A helical minibinder on a DUF2240 domain-containing protein

The surface covered here belongs to a DUF2240 domain-containing protein, and the sequence used may be one domain of it. The site combines greasy and charged features. Target residues M123, V129, L132, L133, A143 and L146 offer nonpolar contact, and I125 and I155 add more from loops. Around them lie the acidic D124 and E126 and the basic R136 and K150.

The binder is an 85-residue minibinder that meets this surface with its first two helices. On helix 1, binder residues V4, L8, I11 and L12 supply nonpolar side chains, Q15 makes a hydrogen bond to the backbone of the target's E126, and R18 forms a salt bridge with the target's D124. Helix 2 adds Q30, P33, V37, L41 and S44. Every structure and binding effect described below is computed from models; none has been measured.

Target sequence: MDDLRRAIALLFRRKGREELDEKEFVLSASMDLRWFPPREAQRLLQIALEAKLLESRDGSIRPTFDVASVDVPRTFTPGPEILQVPTEAQHDVFRGLVDAIVAATKADRRTVVAGINGIQERMDIELEVAALLAARKAGVDVAPFLGRVKARLGIP
Starting binder sequence, the first baseline: SIKVAAELLAILAHQARRLGSPENAEDREQIVPLIEVLKELARSLARSGGGPEIVREVASEFDGPTAERVREILERAFRRELRRQ

Co-folded model of the target and the binder:
Amino acid sequence: MDDLRRAIALLFRRKGREELDEKEFVLSASMDLRWFPPREAQRLLQIALEAKLLESRDGSIRPTFDVASVDVPRTFTPGPEILQVPTEAQHDVFRGLVDAIVAATKADRRTVVAGINGIQERMDIELEVAALLAARKAGVDVAPFLGRVKARLGIP
Amino acid sequence: SIKVAAELLAILAHQARRLGSPENAEDREQIVPLIEVLKELARSLARSGGGPEIVREVASEFDGPTAERVREILERAFRRELRRQ
């Protein structure tokens, strides 16, 4: 979801900095901007690192994207829901699998997504793994997606 | 293909570690459909000429007697499919 990218862009623009350390990020989100308590601000940092919207190098944290180019509405304030948003990398794999299933089956996109969600609920597996199974059943060659899923899940 | 089936089995083996023993009622509800998908992938691997080592690796994600039982189920599905060819 773009709200995570917006929050990060706003934070770095308000600080006027290209890099922060971890403590500065957490204090900025919690004490300066008052978006979240410190514990939730730390969770925001971890989510952003996992989403590769931030990178850490020698204890310094910087955005991986052009913060100046992000459209942030004047009234935008991040809510706790951004702490539950799937990462951008996860979204890219999921969208690619759904697109491939739609292309292969010509089924309605909402029907395809509902089928994937059903597999996920029934088996209690990761969303992109459920999408892999649905795509295989639909006759999609899933080989292009396997490496990305394995890397994200930490499988060798 | 063999590579695709093997990689899907490896991904599902990783997911299987999240679930407990099939003897636990809550885990059984979610594990049974996963075991059925694993059996179909094992059969697909056999049809593609793959080896049984991935099947054994998946079974090792389960503890104790459950691991042996799952391995028996998957290896039987794999071997049965080989005979049908």
């Amino acid at each position: 979801m773009d709200d995570l990218r917006r929050a990060i862009a706003l934070l770095f623009r308000r600080k006027g900095r290209e890099e922060l350390d971890e403590k500065e990020f957490v204090l900025s989100a919690s004490m300066d901007l008052r978006w979240f308590p410190p514990r939730e601000a730390q969770r925001l940092l971890q989510i952003a690192l996992e989403a590769k919207l931030l990178e850490s190098r020698d204890g310094s944290i910087r955005p991986t994207f052009d913060v100046a180019s992000v459209d942030v509405p004047r009234t935008f304030t991040p809510g706790p829901e951004i702490l539950q948003v799937p990462t951008e990398a996860q979204h890219d794999v999921f969208r690619g699998l759904v697109d491939a299933i739609v292309a292969a089956t010509k089924a309605d996109r909402r029907t395809v997504v509902a089928g994937i969600n059903g597999i996920q609920e029934r088996m209690d597996i990761e969303l992109e793994v459920a999408a892999l199974l649905a795509a295989r059943k639909a006759g999609v060659d899933v080989a292009p997606f396997l490496g990305r899923v394995k890397a994200r899940l930490g499988i060798p | 293909s063999i590579k695709v089936a093997a990689e899907l089995l490896a991904i599902l083996a990783h997911q299987a570690r999240r679930l407990g023993s099939p003897e636990n009622a809550e885990d059984r509800e979610q594990i049974v459909p996963l075991i059925e998908v694993l059996k179909e992938l094992a059969r697909s691997l056999a049809r593609s000429g793959g080896g049984p080592e991935i099947v054994r690796e998946v079974a090792s994600e389960f503890d104790g007697p459950t691991a042996e039982r799952v391995r028996e189920i998957l290896e039987r599905a794999f071997r049965r499919e080989l005979r049908r060819q």

1. The first mutant carries the mutation H14→N on helix 1. In the baseline, H14 touches the target's I155, near the end of the target chain. In the H14→N variant, predicted recognition of the target is about equal to that of the baseline, which stays in place. N14 still touches I155. Both side chains are polar, and the preserved contact probably explains why so little changes.

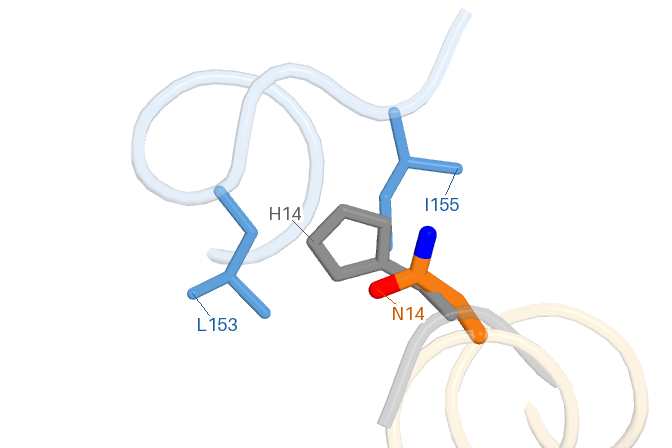
Close-up of H14→N, with the old side chain gray, the new one orange and the target's residues, L153 and I155, blue. In every panel, a dashed line is a polar contact in that particular model; the description keeps to bonds found in a majority of the models.

2. This mutant carries I11→A, also on helix 1. I11 reaches the target's V129, K150 and I155, filling a largely nonpolar part of the site. Our model estimates that I11→A greatly diminishes binding, so the baseline is kept. No reliable placement emerges for A11 against the target. Alanine is much smaller than isoleucine, and the likely cause is the loss of nonpolar contact that the longer side chain provides.

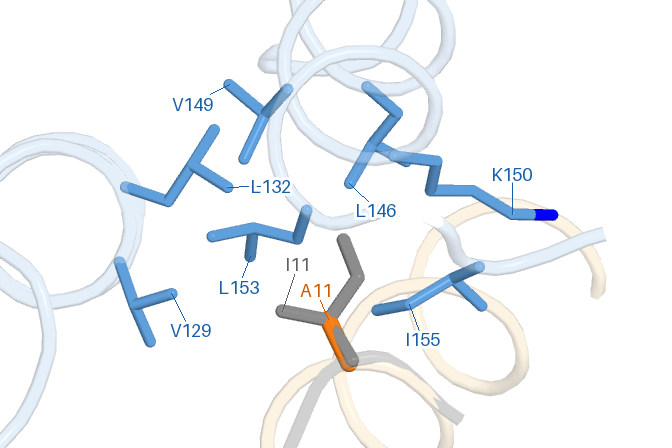
Close-up of I11→A near the target's V129, L132, L146, V149, K150, L153 and I155.

3. Here the mutation is E7→D on helix 1. E7 rests against the target's L146 and makes no recorded salt bridge, although the basic K150 lies nearby. The predicted outcome of E7→D for engagement of the target is an improvement, and the mutant becomes the baseline. D7 keeps L146 and adds contact and a salt bridge with K150. The binder's K3 now also sits near K150, a pairing of like charges, while V37 loses its contact with the target's L133. The new attraction between opposite charges probably outweighs these costs.

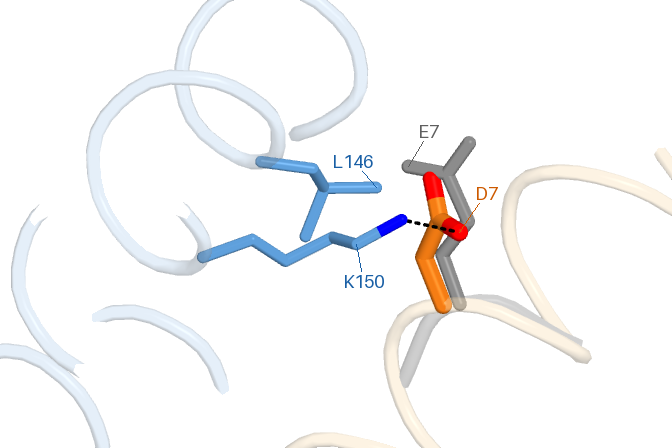
Close-up of E7→D beside the target's L146 and K150.

4. The same position is changed again, by D7→N. In the baseline, D7 touches the target's L146 and K150 and holds the salt bridge with K150. Once the D7→N variant is adopted, the binder is predicted to bind the target more loosely, so D7 stays. N7 touches the same two residues and forms a hydrogen bond to K150, and K3 no longer crowds that lysine. Asparagine carries no charge, so the weaker prediction plausibly reflects the lost salt bridge.

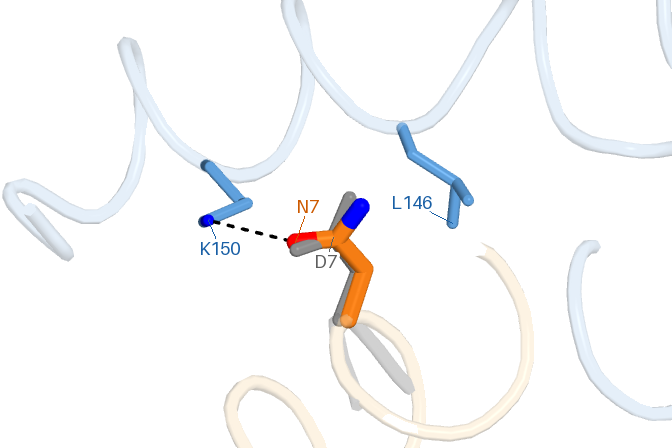
Close-up of D7→N beside the target's L146 and K150.

5. The next mutant carries Q15→F, one helical turn beyond I11. Q15 touches the target's I125, E126 and V129 and makes a hydrogen bond to the backbone of E126. If Q15→F is tested, it should come out behind the baseline, by prediction, and Q15 is retained. F15 keeps all three contacts and gains the target's L153, but it cannot replace the side-chain hydrogen bond. Elsewhere, V37 regains L133 and I11 loses I155. The missing hydrogen bond is a likely reason, since the phenylalanine itself gains nonpolar contact.

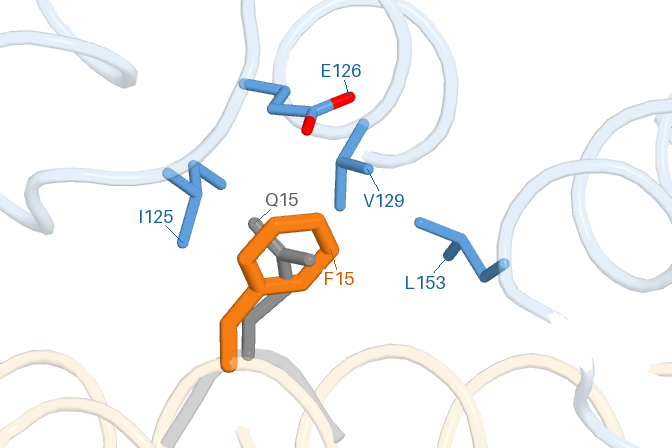
Close-up of Q15→F near the target's I125, E126, V129 and L153, with the old binder laid onto the new pose.

6. On helix 2, the mutation is P33→A. P33 touches the target's M123 in the current baseline. In the P33→A variant, predicted recognition of the target is improved over the baseline, and A33 is carried forward. A33 touches the target's R122 instead of M123. At the same time V37 regains L133, and the binder's E40 forms a salt bridge with the target's R136. These gains beyond position 33 may account for more of the improvement than the small alanine side chain does.

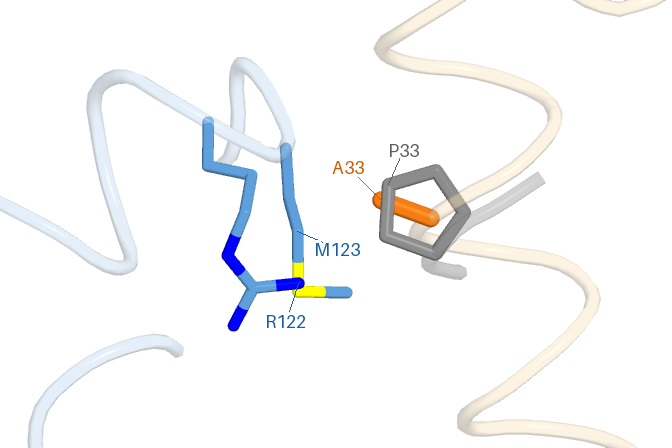
Close-up of P33→A near the target's R122 and M123.

7. This mutant carries Q30→H, near the start of helix 2. Q30 touches the target's M123 and D124. Our model estimates that Q30→H boosts binding, and H30 enters the baseline. H30 keeps both contacts, adds R122 and makes a hydrogen bond to the backbone of the target's E121. Two pairs of like charges also draw close: the binder's D27 with the target's D124, and the binder's R47 with the target's R136. The wider contact and new hydrogen bond probably more than repay that repulsion.

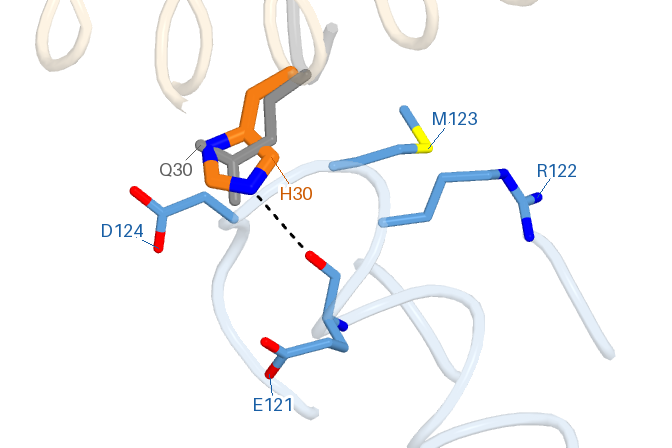
Close-up of Q30→H near the target's E121, R122, M123 and D124.

8. The mutation here is R18→L, toward the end of helix 1. R18 forms a salt bridge with the target's D124 and a hydrogen bond to that residue's backbone. The predicted outcome of R18→L for engagement of the target is a loss, and R18 stays. L18 instead touches the target's V26 and Q42, outside the usual site. Leucine cannot pair with an acidic residue, so losing the charged and hydrogen-bonded contacts is the probable cause.

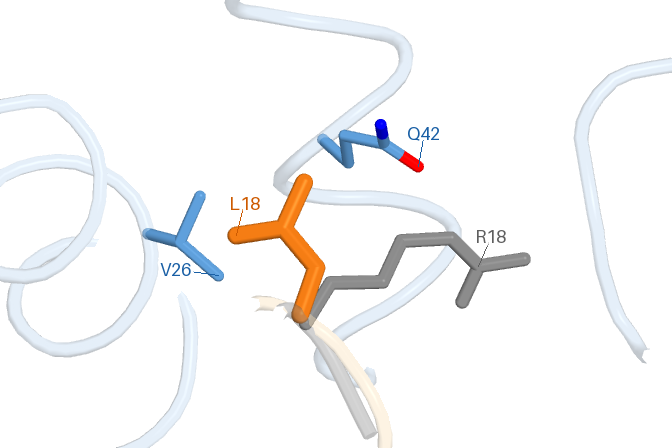
Close-up of R18→L near the target's V26 and Q42, with the old binder laid onto the new pose.

9. Two mutations come together, H14→N and L34→I. In the baseline, H14 touches the target's L153 and I155, and L34 on helix 2 touches M123. Once this double variant is adopted, the binder is predicted to bind the target more tightly, and both mutations are carried forward. N14 keeps only I155, while I34 holds M123 and adds I125. The extra nonpolar contact at position 34 may help. H14→N alone made little difference in an earlier baseline, but L34→I is never tried alone, so the credit remains unassigned.

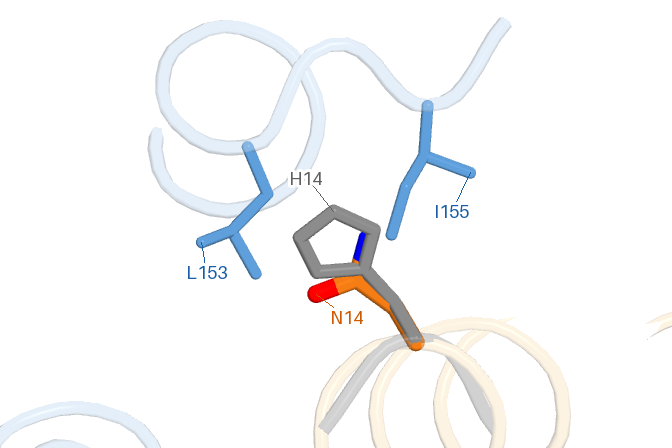
Close-up of H14→N near the target's L153 and I155.

10. The mutant now carries E40→D on helix 2. In this baseline, E40 makes only marginal contact with the target's R136. If E40→D is tested, it should come out about level with the baseline, by prediction, and E40 is kept. D40 forms a salt bridge with R136, while the binder's L12 trades L133 for the target's M123 and I125. The contacts alone do not explain why the added salt bridge brings no clear gain.

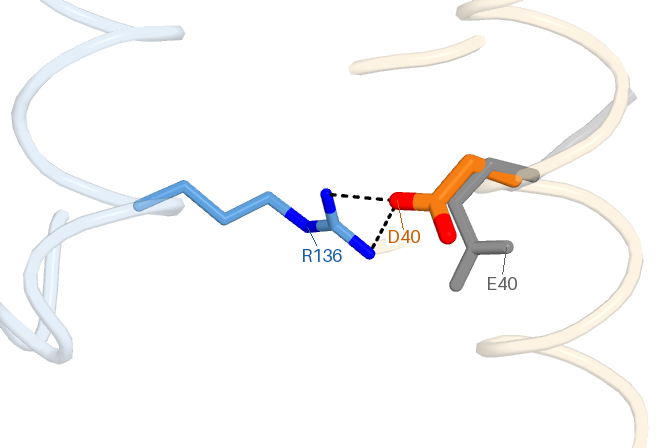
Close-up of E40→D beside the target's R136.

11. This double mutant carries H30→K and S44→A, both on helix 2. H30 now touches the target's M123 and D124, and S44 makes a hydrogen bond to R136. In the double variant, predicted recognition of the target is about equal to that of the baseline, which is unchanged. K30 keeps both contacts and adds a salt bridge with D124, whereas A44 hardly meets R136. A gain at one position may offset a loss at the other, but the pair cannot show this.

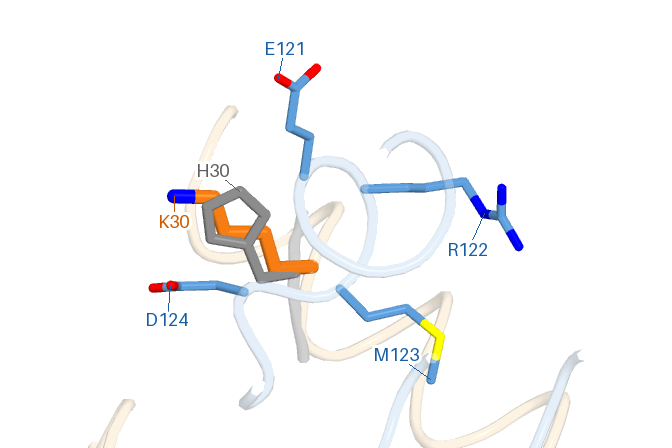
Close-up of H30→K near the target's E121, R122, M123 and D124.

12. The mutation is V37→A, midway along helix 2. V37 touches the target's M123 and L133. Our model estimates that V37→A leaves binding about the same, and V37 remains. A37 keeps only a slight contact with M123, as expected from its smaller side chain, while L12 gains the target's I125. That gain may compensate for the lost contact.

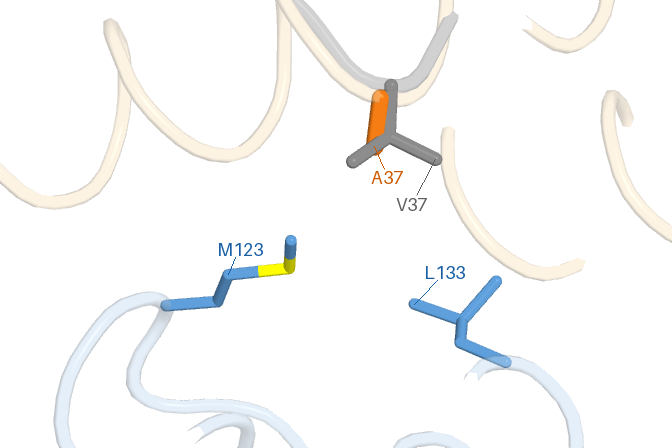
Close-up of V37→A near the target's M123 and L133.

13. Two mutations, Q15→L and H30→L, are made together. Q15 touches the target's I125, E126 and V129 and holds its hydrogen bond to the E126 backbone; H30 touches M123 and D124. The predicted outcome of the pair for engagement of the target is a large loss, and neither is kept. Neither leucine has a reliable placement at the interface. Leucine's side chain cannot form hydrogen bonds, so losing the one made by Q15 probably contributes, but the share of each mutation is unknown.

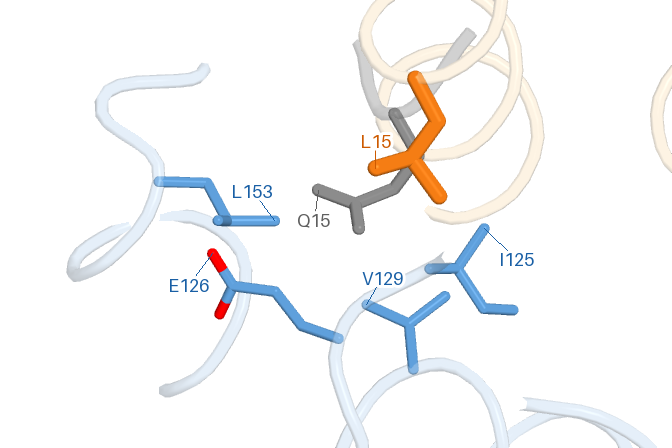
Close-up of Q15→L near the target's I125, E126, V129 and L153, with the variant laid onto the earlier design's pose.

14. This mutant carries E23→G, in the loop between helices 1 and 2. E23 has no steady contact with the target. Once the E23→G variant is adopted, the binder is predicted to bind the target about as before, and E23 stays. G23 has no steady contact either, which fits the small effect.

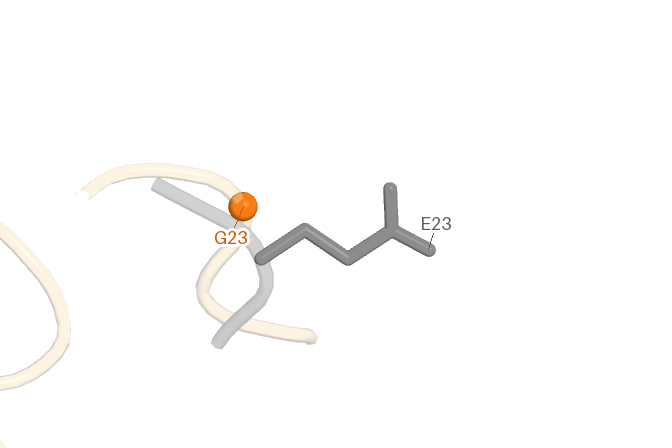
Close-up of E23→G, where no target residue is close enough to be drawn.

15. The mutations are D7→E and L19→F, both on helix 1. D7 touches the target's L146 and K150 and forms the salt bridge with K150; L19 touches D124. If the pair is tested, it should come out behind the baseline, by prediction, so D7 and L19 remain. E7 keeps L146 and the salt bridge but loses its closer packing against K150. F19 still touches D124. L12 gains M123 and I125, R18 pairs with D124, and K3 moves clear of K150. The result agrees with the earlier preference for aspartate at position 7, though L19→F may share the blame.

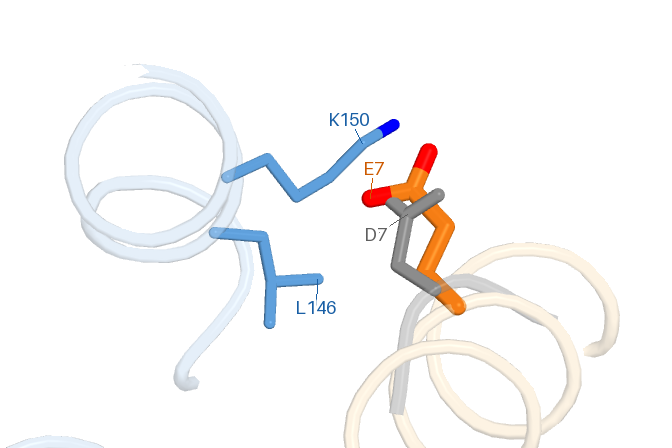
Close-up of D7→E beside the target's L146 and K150.

16. The mutant combines I11→L and N14→F on helix 1. I11 touches the target's V129, V149, K150 and I155, and N14 touches I155. In this double variant, predicted recognition of the target is far poorer than in the baseline, which is kept. L11 loses V129 but holds the other three, and F14 still touches I155. L12 exchanges L133 for M123 and I125, H30 gains R122, and I34 loses I125. Leucine is as nonpolar as isoleucine but differently shaped, which may matter here; the large aromatic ring at position 14 may matter as well.

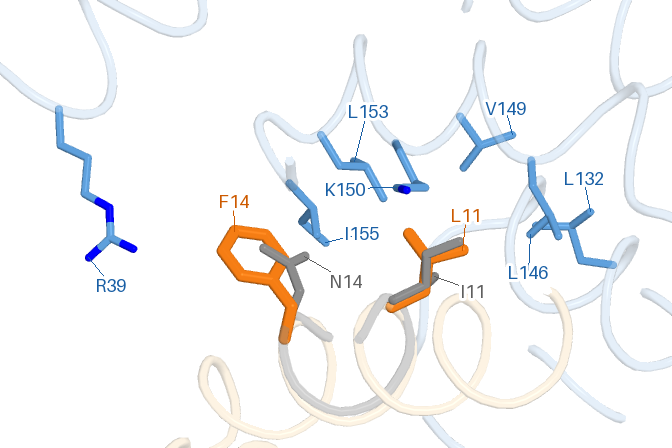
Close-up of I11→L and N14→F near the target's R39, L132, L146, V149, K150, L153 and I155.

The overall best is the baseline reached with the ninth mutant. It differs from the start by E7→D, H14→N, Q30→H, P33→A and L34→I, and is predicted to bind far better than the starting design.

Final binder sequence: SIKVAADLLAILANQARRLGSPENAEDREHIVAIIEVLKELARSLARSGGGPEIVREVASEFDGPTAERVREILERAFRRELRRQ

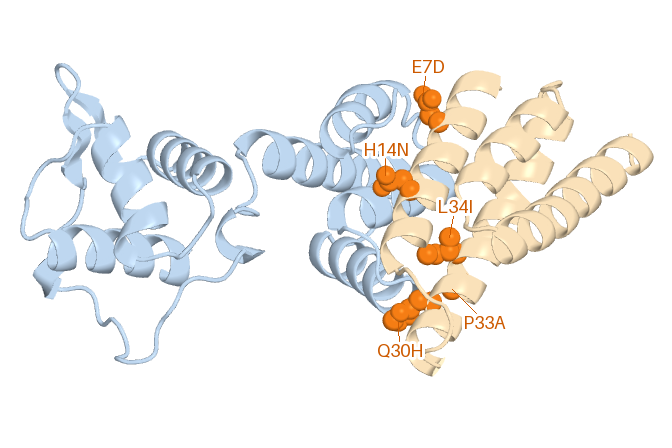
The whole final complex, with the target pale blue, the binder pale orange and the side chains that differ from the start shown as orange spheres.

The predictions favor a binder that matches both the greasy and the charged parts of this target. Position 11 wants a full-sized nonpolar side chain, and isoleucine is the best supported: alanine fares far worse, and leucine does too, though only alongside N14→F. Position 7 favors aspartate, whose charge suits the target's K150; asparagine is weaker, and so is glutamate. Position 15 favors glutamine, which reaches the backbone of E126, over purely nonpolar replacements. Position 18 favors a basic side chain facing the acidic D124 and E126.

On helix 2, histidine at position 30 is predicted to improve on glutamine, and alanine at position 33 on proline. Isoleucine at position 34 is promising but untested alone. Positions 14, 37 and 40 tolerate the single changes tried, so contact alone does not make a residue critical. What to avoid is shrinking the nonpolar side chain at position 11, or giving up charge at positions 7 and 18 and hydrogen bonding at position 15 for the sake of more greasy surface.